Mutating an antibody against a MoaD/ThiS family protein

The target is a MoaD/ThiS family protein from Bacteroidota, possibly one domain of it: MKIHVLTFGVINEIISDNNFEVESACTVLQLRNYLNTHHTALMELPYLIAVNNAIAPEQLILDAEDEIALLPPFSGG

The starting antibody Fv, with its heavy (H:) and light (L:) chains each numbered sequentially, is: VH: EVQLVQSGAEVKEPGSSVKVSCKASGGSLSNYAYSWVRQAPGQGLEWMGVIIPIANQTNYAQKFQGRVTITADESTTTVYMELSSLRSDDTALYYCARLGFQSSSSSSDDSWKRPWGQGTLVTVSS VL: AIRMTQSPSSLSASVGDRVTITCRASQSIFSVLNWYQQKPGKAPKVLIYGASKLESGVPSRFSGSGSGTDFTLTISRLQPEDFATYYCQQTVDLPFSFGGGTKVEIK

A model of the two together, with the target as the first chain:
Amino acid sequence: MKIHVLTFGVINEIISDNNFEVESACTVLQLRNYLNTHHTALMELPYLIAVNNAIAPEQLILDAEDEIALLPPFSGG
Amino acid sequence: EVQLVQSGAEVKEPGSSVKVSCKASGGSLSNYAYSWVRQAPGQGLEWMGVIIPIANQTNYAQKFQGRVTITADESTTTVYMELSSLRSDDTALYYCARLGFQSSSSSSDDSWKRPWGQGTLVTVSS
Amino acid sequence: AIRMTQSPSSLSASVGDRVTITCRASQSIFSVLNWYQQKPGKAPKVLIYGASKLESGVPSRFSGSGSGTDFTLTISRLQPEDFATYYCQQTVDLPFSFGGGTKVEIK
């Protein structure tokens, strides 16, 4: 299953290829583990995974047509 | 250059509501978060809540849950905070602030990415 | 909610002094910490984000350090314009809590 992720802020500097091949029935947790393993700088970054404009629970099963966004921490007030 | 311009000072009666506006004059609300922070006279900063449009999320400090509502209007690039059931200890300066995604670079001139509004004094009379 | 404990609550120092302000989180916030300066009658201003990254236009005498739970703001050579109150804030987890503030008074 091919997925595409939107990246923002510091994550744009960590991830250069936004397209991933994952197992069918991939969960948000499994995606996070895959990303952290392939981009170890993410392990020190408490980023969020949003799916279709909502913060995704870790057990959510991803679909190939999902809009996935990797949100680094905010700064400012 | 982005500025956050807030509505003017208000004097309110106990039990009423106030709605403060915060206009972002230099750009879209997209890809930012907007928080409301208040400061009672002589006191520190108190976080009230945030709106995160990209994640379709609002979140409020427990102290204000049920009394505060934060909304955003993309067409006017304006964020609002409404506080209901006002009481005298709600007298404070109310600030809006913009949060940007954290970047690794400090060499770019992006200080405008994290502006604060000028503050709105809300006085709740007794 | 993550509690932010800031110390000291106030201090007095002379121009040219090295000033150190600390901020402690009740749990790890990684390096997701902001430092603010607020002068009387003004809105807060971001000095430092990401614990150690200096905001554009902020003088280099300001520096931040730390990760996890213990963080420090340092002013290496205090200037008269540094008379202000300083706040830390974590933005890793909601609610985005502030420290209680440190008032810096110049002798």

All structures and binding outcomes here are computed predictions, and none has been tested by experiment.

The first trial mutates H:asparagine 56 to threonine, H:arginine 114 to asparagine and L:asparagine 34 to isoleucine. H:Asn56 grazes target Asn53 (target residues carry no prefix), H:Arg114 lies against Ser75 and Gly76, and L:Asn34 hydrogen-bonds to the Gly76 backbone. Relative to the starting antibody, our first working design, the predicted association weakens. H:Thr56 gains hydrogen bonds to Asn53, but H:Asn114 reaches only Ser75, and both L:Ile34 and L:Tyr36 lack their former bonds to Gly76. Glycine offers only backbone, so losing its polar partners may be costly.

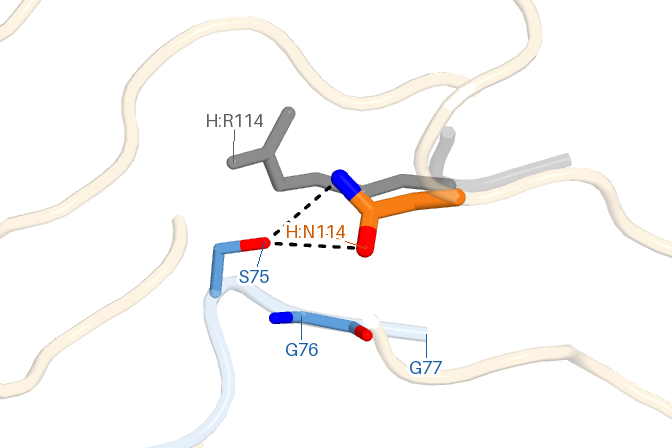
H:Arg114 to asparagine beside target Ser75, Gly76 and Gly77, with the old side chain gray, the new one orange and the target blue. Here and below, any dashes link polar atoms that lie close in one sampled model; the text counts only contacts that most of the models share.

Trial 2 mutates H:serine 35 to aspartate, L:phenylalanine 30 to tyrosine and L:valine 32 to isoleucine. H:Ser35 hydrogen-bonds to the Gly77 backbone, both light-chain residues touch Pro46, and L:Val32 also meets Pro73. With the working design as the baseline, predicted affinity drops sharply. No reliable pose emerges, so contacts cannot explain why, though aspartate might repel the terminal carboxylate of Gly77.

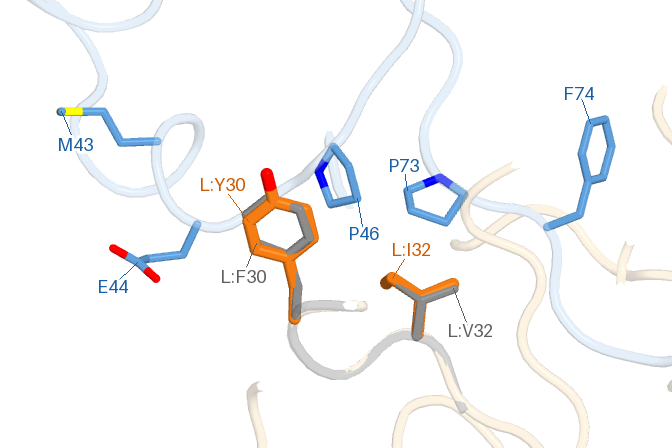
L:Val32 to isoleucine and L:Phe30 to tyrosine, overlaid on the earlier pose near target Pro46 and Pro73.

Trial 3 mutates H:glycine 100 to asparagine, H:serine 104 to aspartate and H:tryptophan 112 to leucine, all in CDR-H3. H:Gly100 shares a backbone hydrogen bond with Ser75, H:Ser104 bonds to Glu13, and H:Trp112 has no lasting target contact. The variant's predicted affinity rises above the working design's, and all three mutations carry forward. H:Asn100 keeps the backbone bond, H:Leu112 stays clear, and H:Asp104 touches Val10 but brings a like charge near Glu13. These contacts hardly explain the gain; replacing a flexible glycine may steady the loop.

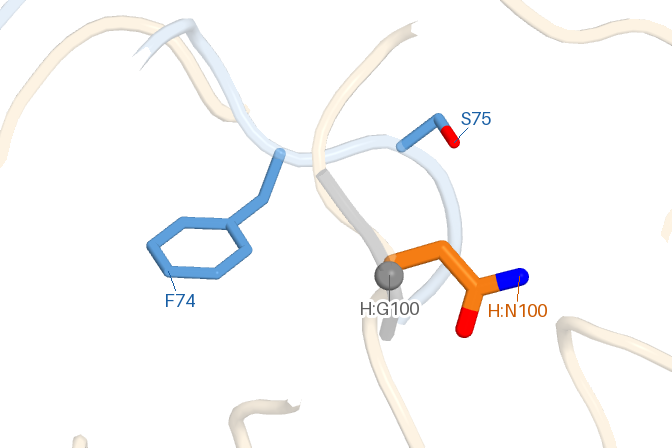
H:Gly100 to asparagine beside target Phe74 and Ser75.

Trial 4 mutates H:asparagine 31 to arginine, H:glutamine 57 to valine and H:serine 108 to aspartate. H:Asn31 brushes Phe8, H:Gln57 brushes Ile55, and H:Ser108 makes no regular contact. Relative to the working design, the modelled association strengthens greatly, and all three are kept. H:Val57 settles against Asn53 and Ile55, while nearby H:Ala55 gains contact with Phe8 and a backbone hydrogen bond to Asn53. A compact nonpolar side chain plausibly suits Ile55 better than an amide does. H:Arg31 and H:Asp108 stay off the target, but could contribute indirectly.

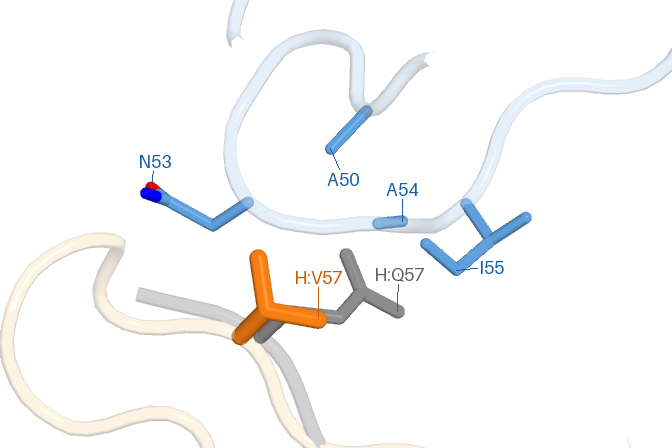
H:Gln57 to valine near target Asn53 and Ile55, with the old binder overlaid on the new pose.

Trial 5 mutates H:alanine 33 to tryptophan, H:phenylalanine 101 to valine and L:glutamine 89 to tyrosine. H:Ala33 touches Phe74, H:Phe101 spans Phe8, Leu71, Pro72 and Phe74, and L:Gln89 skims Gly76 and Gly77. Against the working design, the mutations lower predicted affinity. H:Trp33 extends to Leu48 and Leu71 and L:Tyr89 engages both glycines, but H:Val101 retains only Phe74, and H:Gln102 loses its backbone bond to Val10. Valine is probably too short to cover this hydrophobic patch.

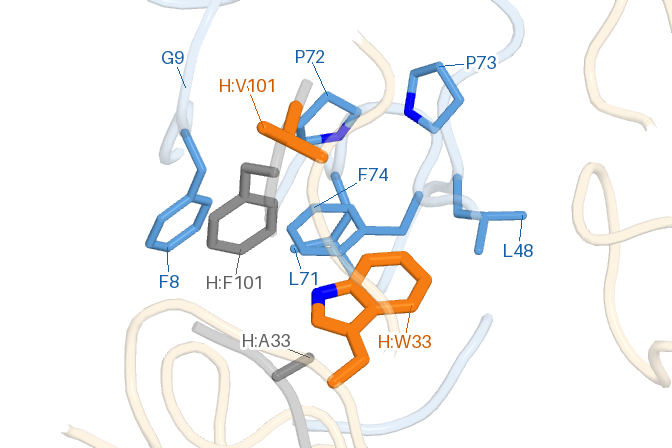
H:Phe101 to valine and H:Ala33 to tryptophan among target Phe8, Leu48, Leu71, Pro72 and Phe74.

Trial 6 mutates H:alanine 33 to proline, H:leucine 99 to phenylalanine and H:serine 103 to glutamate. H:Ala33 rests on Phe74, H:Leu99 lines Phe74, Gly76 and Gly77, and H:Ser103 grazes Val10. This variant's computed affinity sinks below the working design's. H:Pro33 and H:Phe99 keep the same partners and H:Glu103 touches Gly9, while H:Ala55 loses its bond to Asn53. With so little changed, the cause is unclear, though a rigid ring may fit the target's tail less well than leucine.

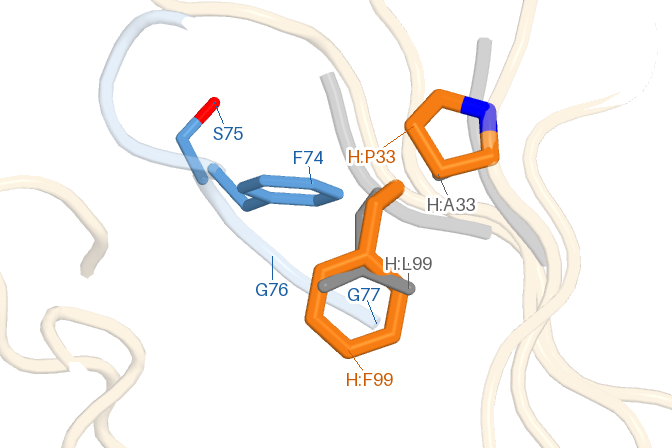
H:Leu99 to phenylalanine and H:Ala33 to proline beside target Phe74 through Gly77.

Trial 7 mutates H:isoleucine 52 to leucine, L:threonine 91 to glycine and L:valine 92 to glycine. H:Ile52 and L:Thr91 both touch Phe74, the threonine also bonding to its backbone, and L:Val92 rests on Pro46. The predicted association is much weaker than the working design's. H:Leu52 shifts to Leu71, L:Gly91 loses contact, and L:Gly92 scarcely reaches Pro46. Phe74 thus loses support from both chains, and two adjacent glycines may also loosen CDR-L3.

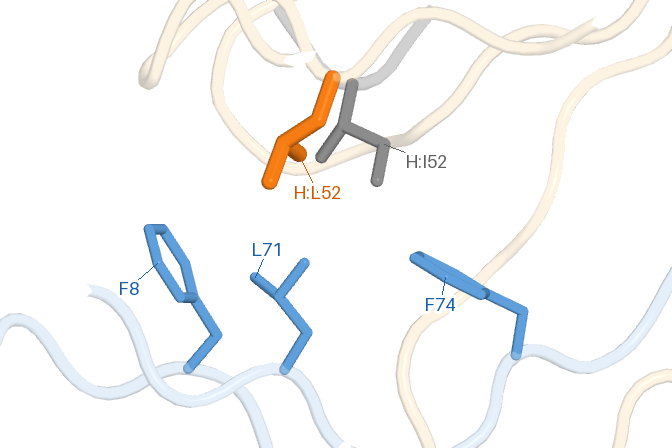
H:Ile52 to leucine near target Phe8, Leu71 and Phe74.

Trial 8 mutates H:aspartate 104 to leucine, L:tyrosine 49 to arginine and L:valine 92 to alanine. H:Asp104 sits near the like-charged Glu13, L:Tyr49 lies against Ser75, and L:Val92 touches Pro46. From the working design's baseline, expected affinity falls. H:Leu104 meets Val10 and Glu13, L:Ala92 still reaches Pro46, and L:Arg49 bonds to the Ser75 backbone. However, H:Arg114 loses its hold on Ser75, perhaps repelled by the new arginine, and this may outweigh removing the charge conflict.

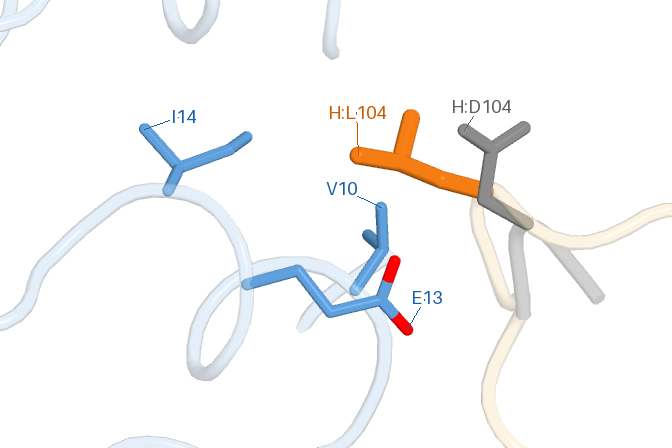
H:Asp104 to leucine near target Val10, Glu13 and Ile14.

Trial 9 mutates only H:proline 53 to leucine, at a CDR-H2 position with no steady target contact. The variant's modelled affinity climbs above the working design's, so the leucine is kept. It makes no steady contact either, but H:Ala55 gains Leu71, H:Leu99 gains Ser75 and H:Phe101 gains Gly9. H:Asp104 no longer sits close to Glu13, while H:Gln102 gives up its bond to Val10. The benefit appears indirect: removing proline's backbone constraint may let the loops settle better.

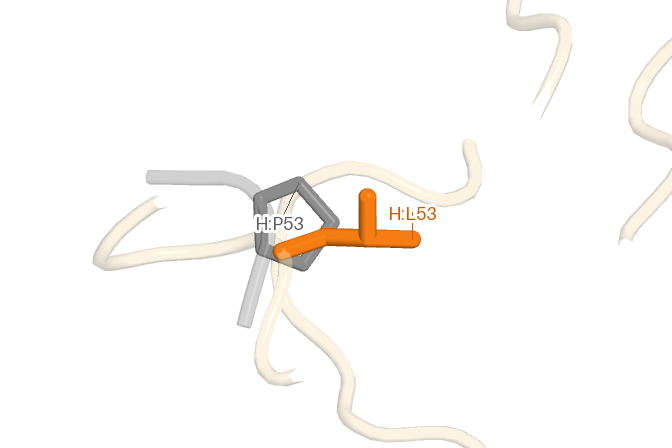
H:Pro53 to leucine, with no target residue close enough to draw.

Trial 10 mutates H:asparagine 56 to leucine, H:phenylalanine 101 to glutamine and L:asparagine 34 to leucine. H:Asn56 grazes Asn53, H:Phe101 covers Phe8, Gly9, Pro72 and Phe74, and L:Asn34 touches Ser75 and bonds to Gly76. Relative to the working design, the computed association weakens. H:Leu56 remains peripheral, H:Gln101 lets go of Phe8 and Gly9, and L:Leu34 touches the tail without hydrogen-bonding. The likely problem is polarity in the wrong places: an amide on a hydrophobic patch, and a hydrocarbon against exposed backbone.

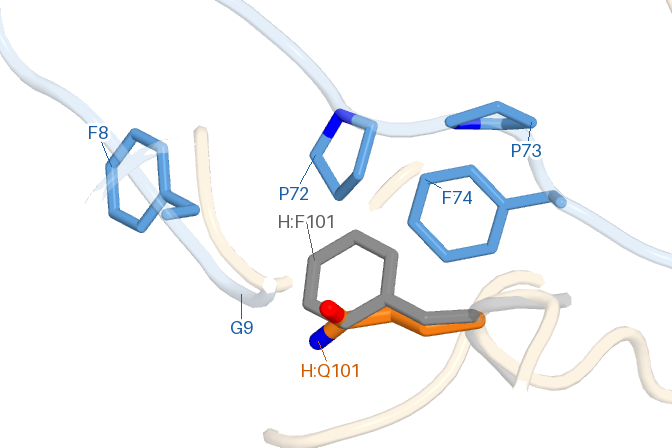
H:Phe101 to glutamine near target Phe8, Gly9, Pro72 and Phe74.

Trial 11 mutates H:arginine 114 to serine, L:threonine 91 to isoleucine and L:valine 92 to proline. H:Arg114 lies along Ser75 and Gly76, L:Thr91 bonds to the Phe74 backbone, and L:Val92 meets Pro46. Taking the working design as baseline, the set lowers predicted affinity. L:Pro92 keeps Pro46, but H:Ser114 retains only a hydrogen bond to Ser75, and L:Ile91 touches Phe74 and Gly76 without one. Added nonpolar contact may not replace threonine's hydroxyl or arginine's reach.

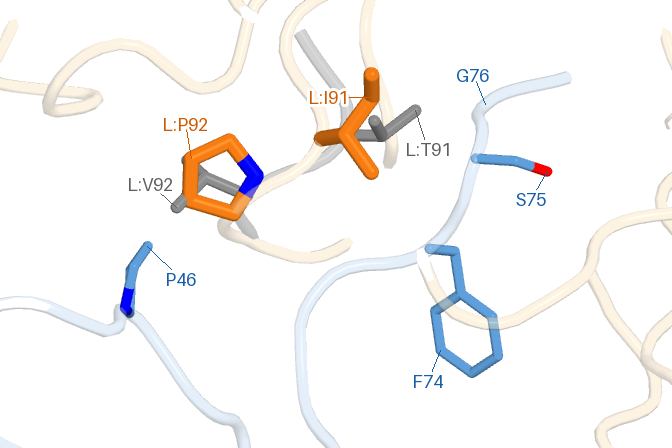
L:Thr91 to isoleucine and L:Val92 to proline near target Pro46, Phe74 and Gly76.

Trial 12 mutates H:leucine 99 to asparagine, L:valine 92 to methionine and L:leucine 94 to tryptophan. H:Leu99 runs along Phe74 through Gly77, L:Val92 touches Pro46, and L:Leu94 touches Ile55. The variant's expected affinity sinks far below the working design's. L:Met92 keeps Pro46 and L:Trp94 adds Leu48. H:Asn99 bonds to the Ser75 and Gly76 backbone but packs only against Phe74, while H:Arg114 and H:Ala55 each lose a hydrogen bond. The new bonds may not repay the loss of leucine's close fit.

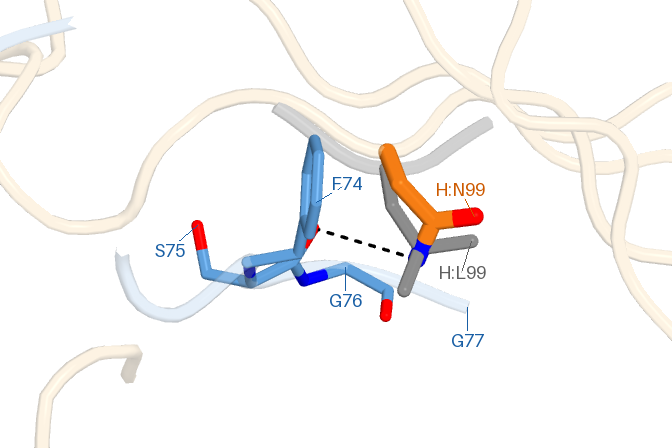
H:Leu99 to asparagine beside target Phe74 through Gly77.

Trial 13 mutates only L:leucine 94 to lysine, replacing a side chain that rests on Ile55. Relative to the working design, this weakens the predicted association. L:Lys94 finds no stable partner, and although H:Asn59 now touches Ile55, H:Ala55 loses its bond to Asn53. Here the effect traces to one mutation, probably because a charged side chain prefers water to the nonpolar surface of Ile55.

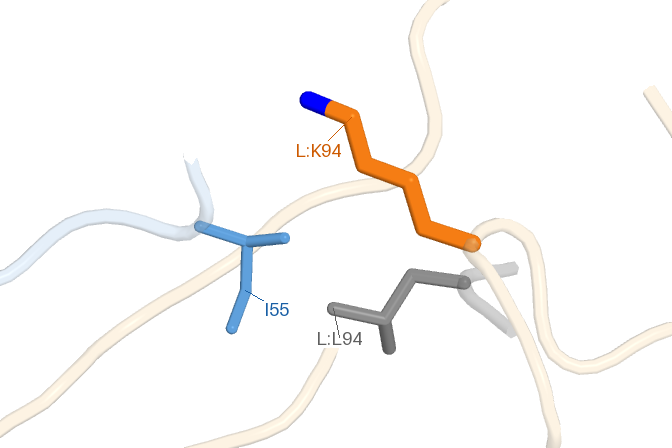
L:Leu94 to lysine near target Ile55.

Trial 14 mutates H:arginine 98 to tyrosine, H:leucine 99 to tryptophan and L:leucine 94 to glutamate. H:Arg98 skims Ser75 through Gly77, H:Leu99 lines Phe74 through Gly77, and L:Leu94 meets Ile55. Against the working design, modelled affinity falls steeply. H:Tyr98 gains a backbone bond to Gly77, but H:Trp99 holds only Phe74, and both L:Glu94 and H:Val57 are out of contact with Ile55. Tryptophan seems too bulky beside the tail, and negative charge seems to suit Ile55 no better than positive.

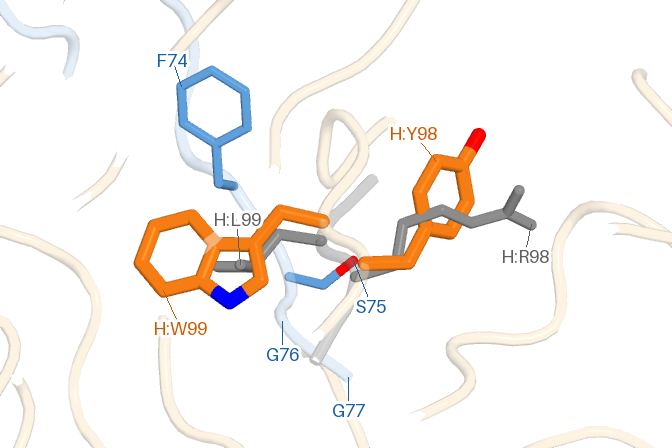
H:Leu99 to tryptophan and H:Arg98 to tyrosine beside target Phe74 through Gly77.

Trial 15 mutates H:threonine 58 to serine, H:phenylalanine 101 to isoleucine and L:phenylalanine 30 to alanine. H:Thr58 brushes Asn53, H:Phe101 covers Phe8, Gly9, Pro72 and Phe74, and L:Phe30 touches Pro46. The variant's predicted affinity stays about level with the working design's, and the mutations are not kept. H:Ser58 loses contact, L:Ala30 still meets Pro46, and H:Ile101 retains all its partners but Gly9. Unlike valine or glutamine, isoleucine still reaches Phe8, suggesting that nonpolar reach matters here more than aromaticity.

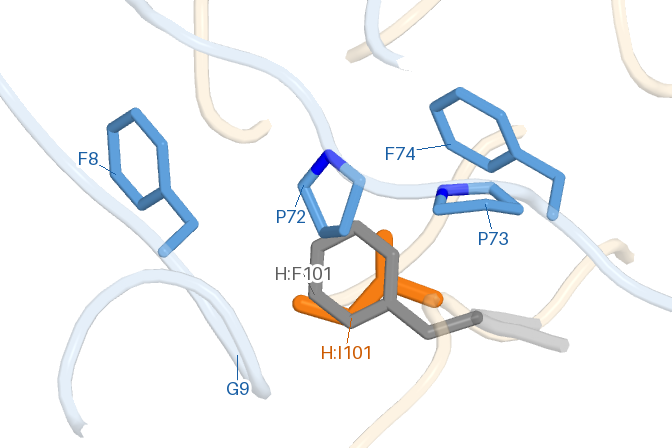
H:Phe101 to isoleucine near target Phe8, Gly9, Pro72 and Phe74.

Trial 16 mutates H:alanine 55 to threonine, H:glutamine 102 to tyrosine and H:arginine 114 to tyrosine. H:Ala55 engages Asn53 and Leu71, H:Gln102 packs against and bonds to Pro73 and Ser75, and H:Arg114 bonds to Ser75 while touching Gly76. Relative to the working design, the computed association weakens. H:Thr55 adds Phe8, but H:Tyr102 keeps only its backbone bond to Pro73, and H:Tyr114 packs without bonding. Ser75 loses two hydrogen bonds, perhaps because stiff rings cannot aim their polar groups as flexible side chains can.

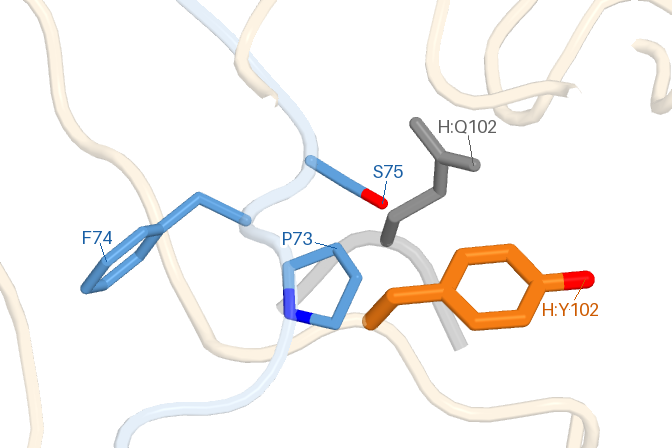
H:Gln102 to tyrosine near target Pro73, Phe74 and Ser75.

Trial 17 mutates H:leucine 99 to tyrosine, L:tyrosine 49 to aspartate and L:leucine 94 to histidine. H:Leu99 follows Phe74 through Gly77, L:Tyr49 lies against Ser75, and L:Leu94 rests on Ile55. With the working design as the baseline, expected affinity declines. L:His94 reaches Leu48 as well as Ile55, but H:Tyr99 misses Ser75, L:Asp49 hardly reaches it, and H:Ala55 loses Asn53 and Leu71. Looser packing around Ser75 may contribute.

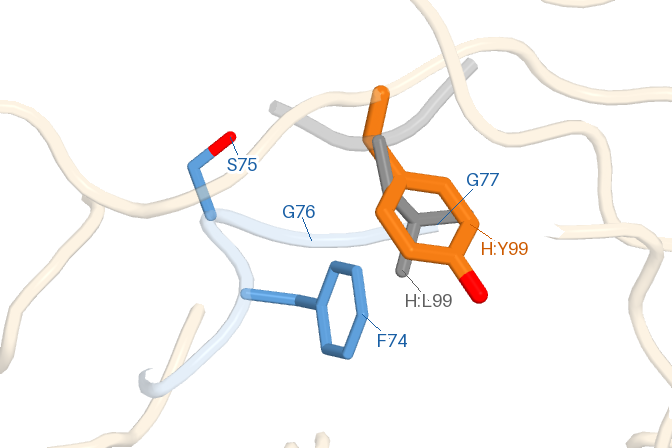
H:Leu99 to tyrosine beside target Phe74 through Gly77.

Trial 18 mutates H:isoleucine 52 to threonine, H:leucine 99 to phenylalanine and H:phenylalanine 101 to asparagine. All three touch Phe74, with H:Ile52 also reaching Leu71, H:Leu99 the rest of the tail, and H:Phe101 Phe8, Gly9 and Pro72. The variant's predicted affinity lands far below the working design's. H:Thr52 and H:Asn101 keep only Phe74, H:Phe99 misses Ser75, and H:Gln102 loses its backbone bond to Pro73. Two smaller, polar side chains probably leave much of the hydrophobic patch uncovered.

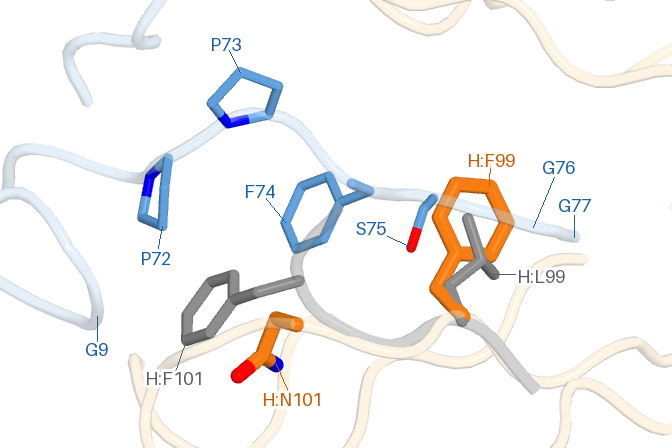
H:Leu99 to phenylalanine and H:Phe101 to asparagine near target Pro72 through Gly77.

The best design overall comes from trial 9. It carries H:Arg31, H:Leu53, H:Val57, H:Asn100, H:Asp104, H:Asp108 and H:Leu112, with the light chain unchanged. Its interface is modelled with confidence, and it is predicted to bind far more strongly than the starting antibody.

Its sequence is: VH: EVQLVQSGAEVKEPGSSVKVSCKASGGSLSRYAYSWVRQAPGQGLEWMGVIILIANVTNYAQKFQGRVTITADESTTTVYMELSSLRSDDTALYYCARLNFQSDSSSDDDSLKRPWGQGTLVTVSS VL: AIRMTQSPSSLSASVGDRVTITCRASQSIFSVLNWYQQKPGKAPKVLIYGASKLESGVPSRFSGSGSGTDFTLTISRLQPEDFATYYCQQTVDLPFSFGGGTKVEIK

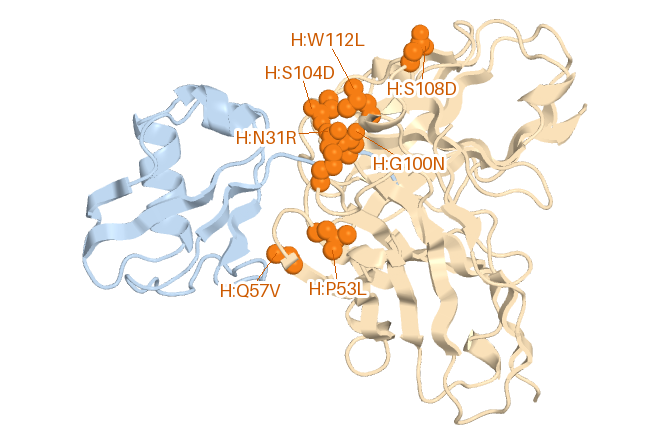
The final complex, with the target pale blue, the binder pale orange and the side chains that differ from the start as orange spheres.

For this target, the predictions favor a close grip on the tail from Phe74 to Gly77, though grouped mutations leave most single-position preferences as inferences. The tail's backbone takes hydrogen bonds from H:Ser35, H:Arg114, L:Asn34, L:Tyr36, L:Gln89 and L:Thr91, and from the main chain of H:Asn100. H:Gln102 and L:Tyr49 support Ser75, and H:Leu99 lines the whole stretch. Every variant with an aromatic or polar replacement for that leucine fares worse.

Beside the tail, the predictions favor nonpolar cover: H:Ile52 on Leu71 and Phe74, phenylalanine or isoleucine at H:101 bridging Phe8, Pro72 and Phe74, and H:Val57 and L:Leu94 on Ile55. Leucine in place of proline at H:53 helps without touching the target. The changes to avoid are charge at L:94, short or polar side chains at H:101, glycines at L:91 and L:92, and trading the tail's hydrogen bonds for extra bulk.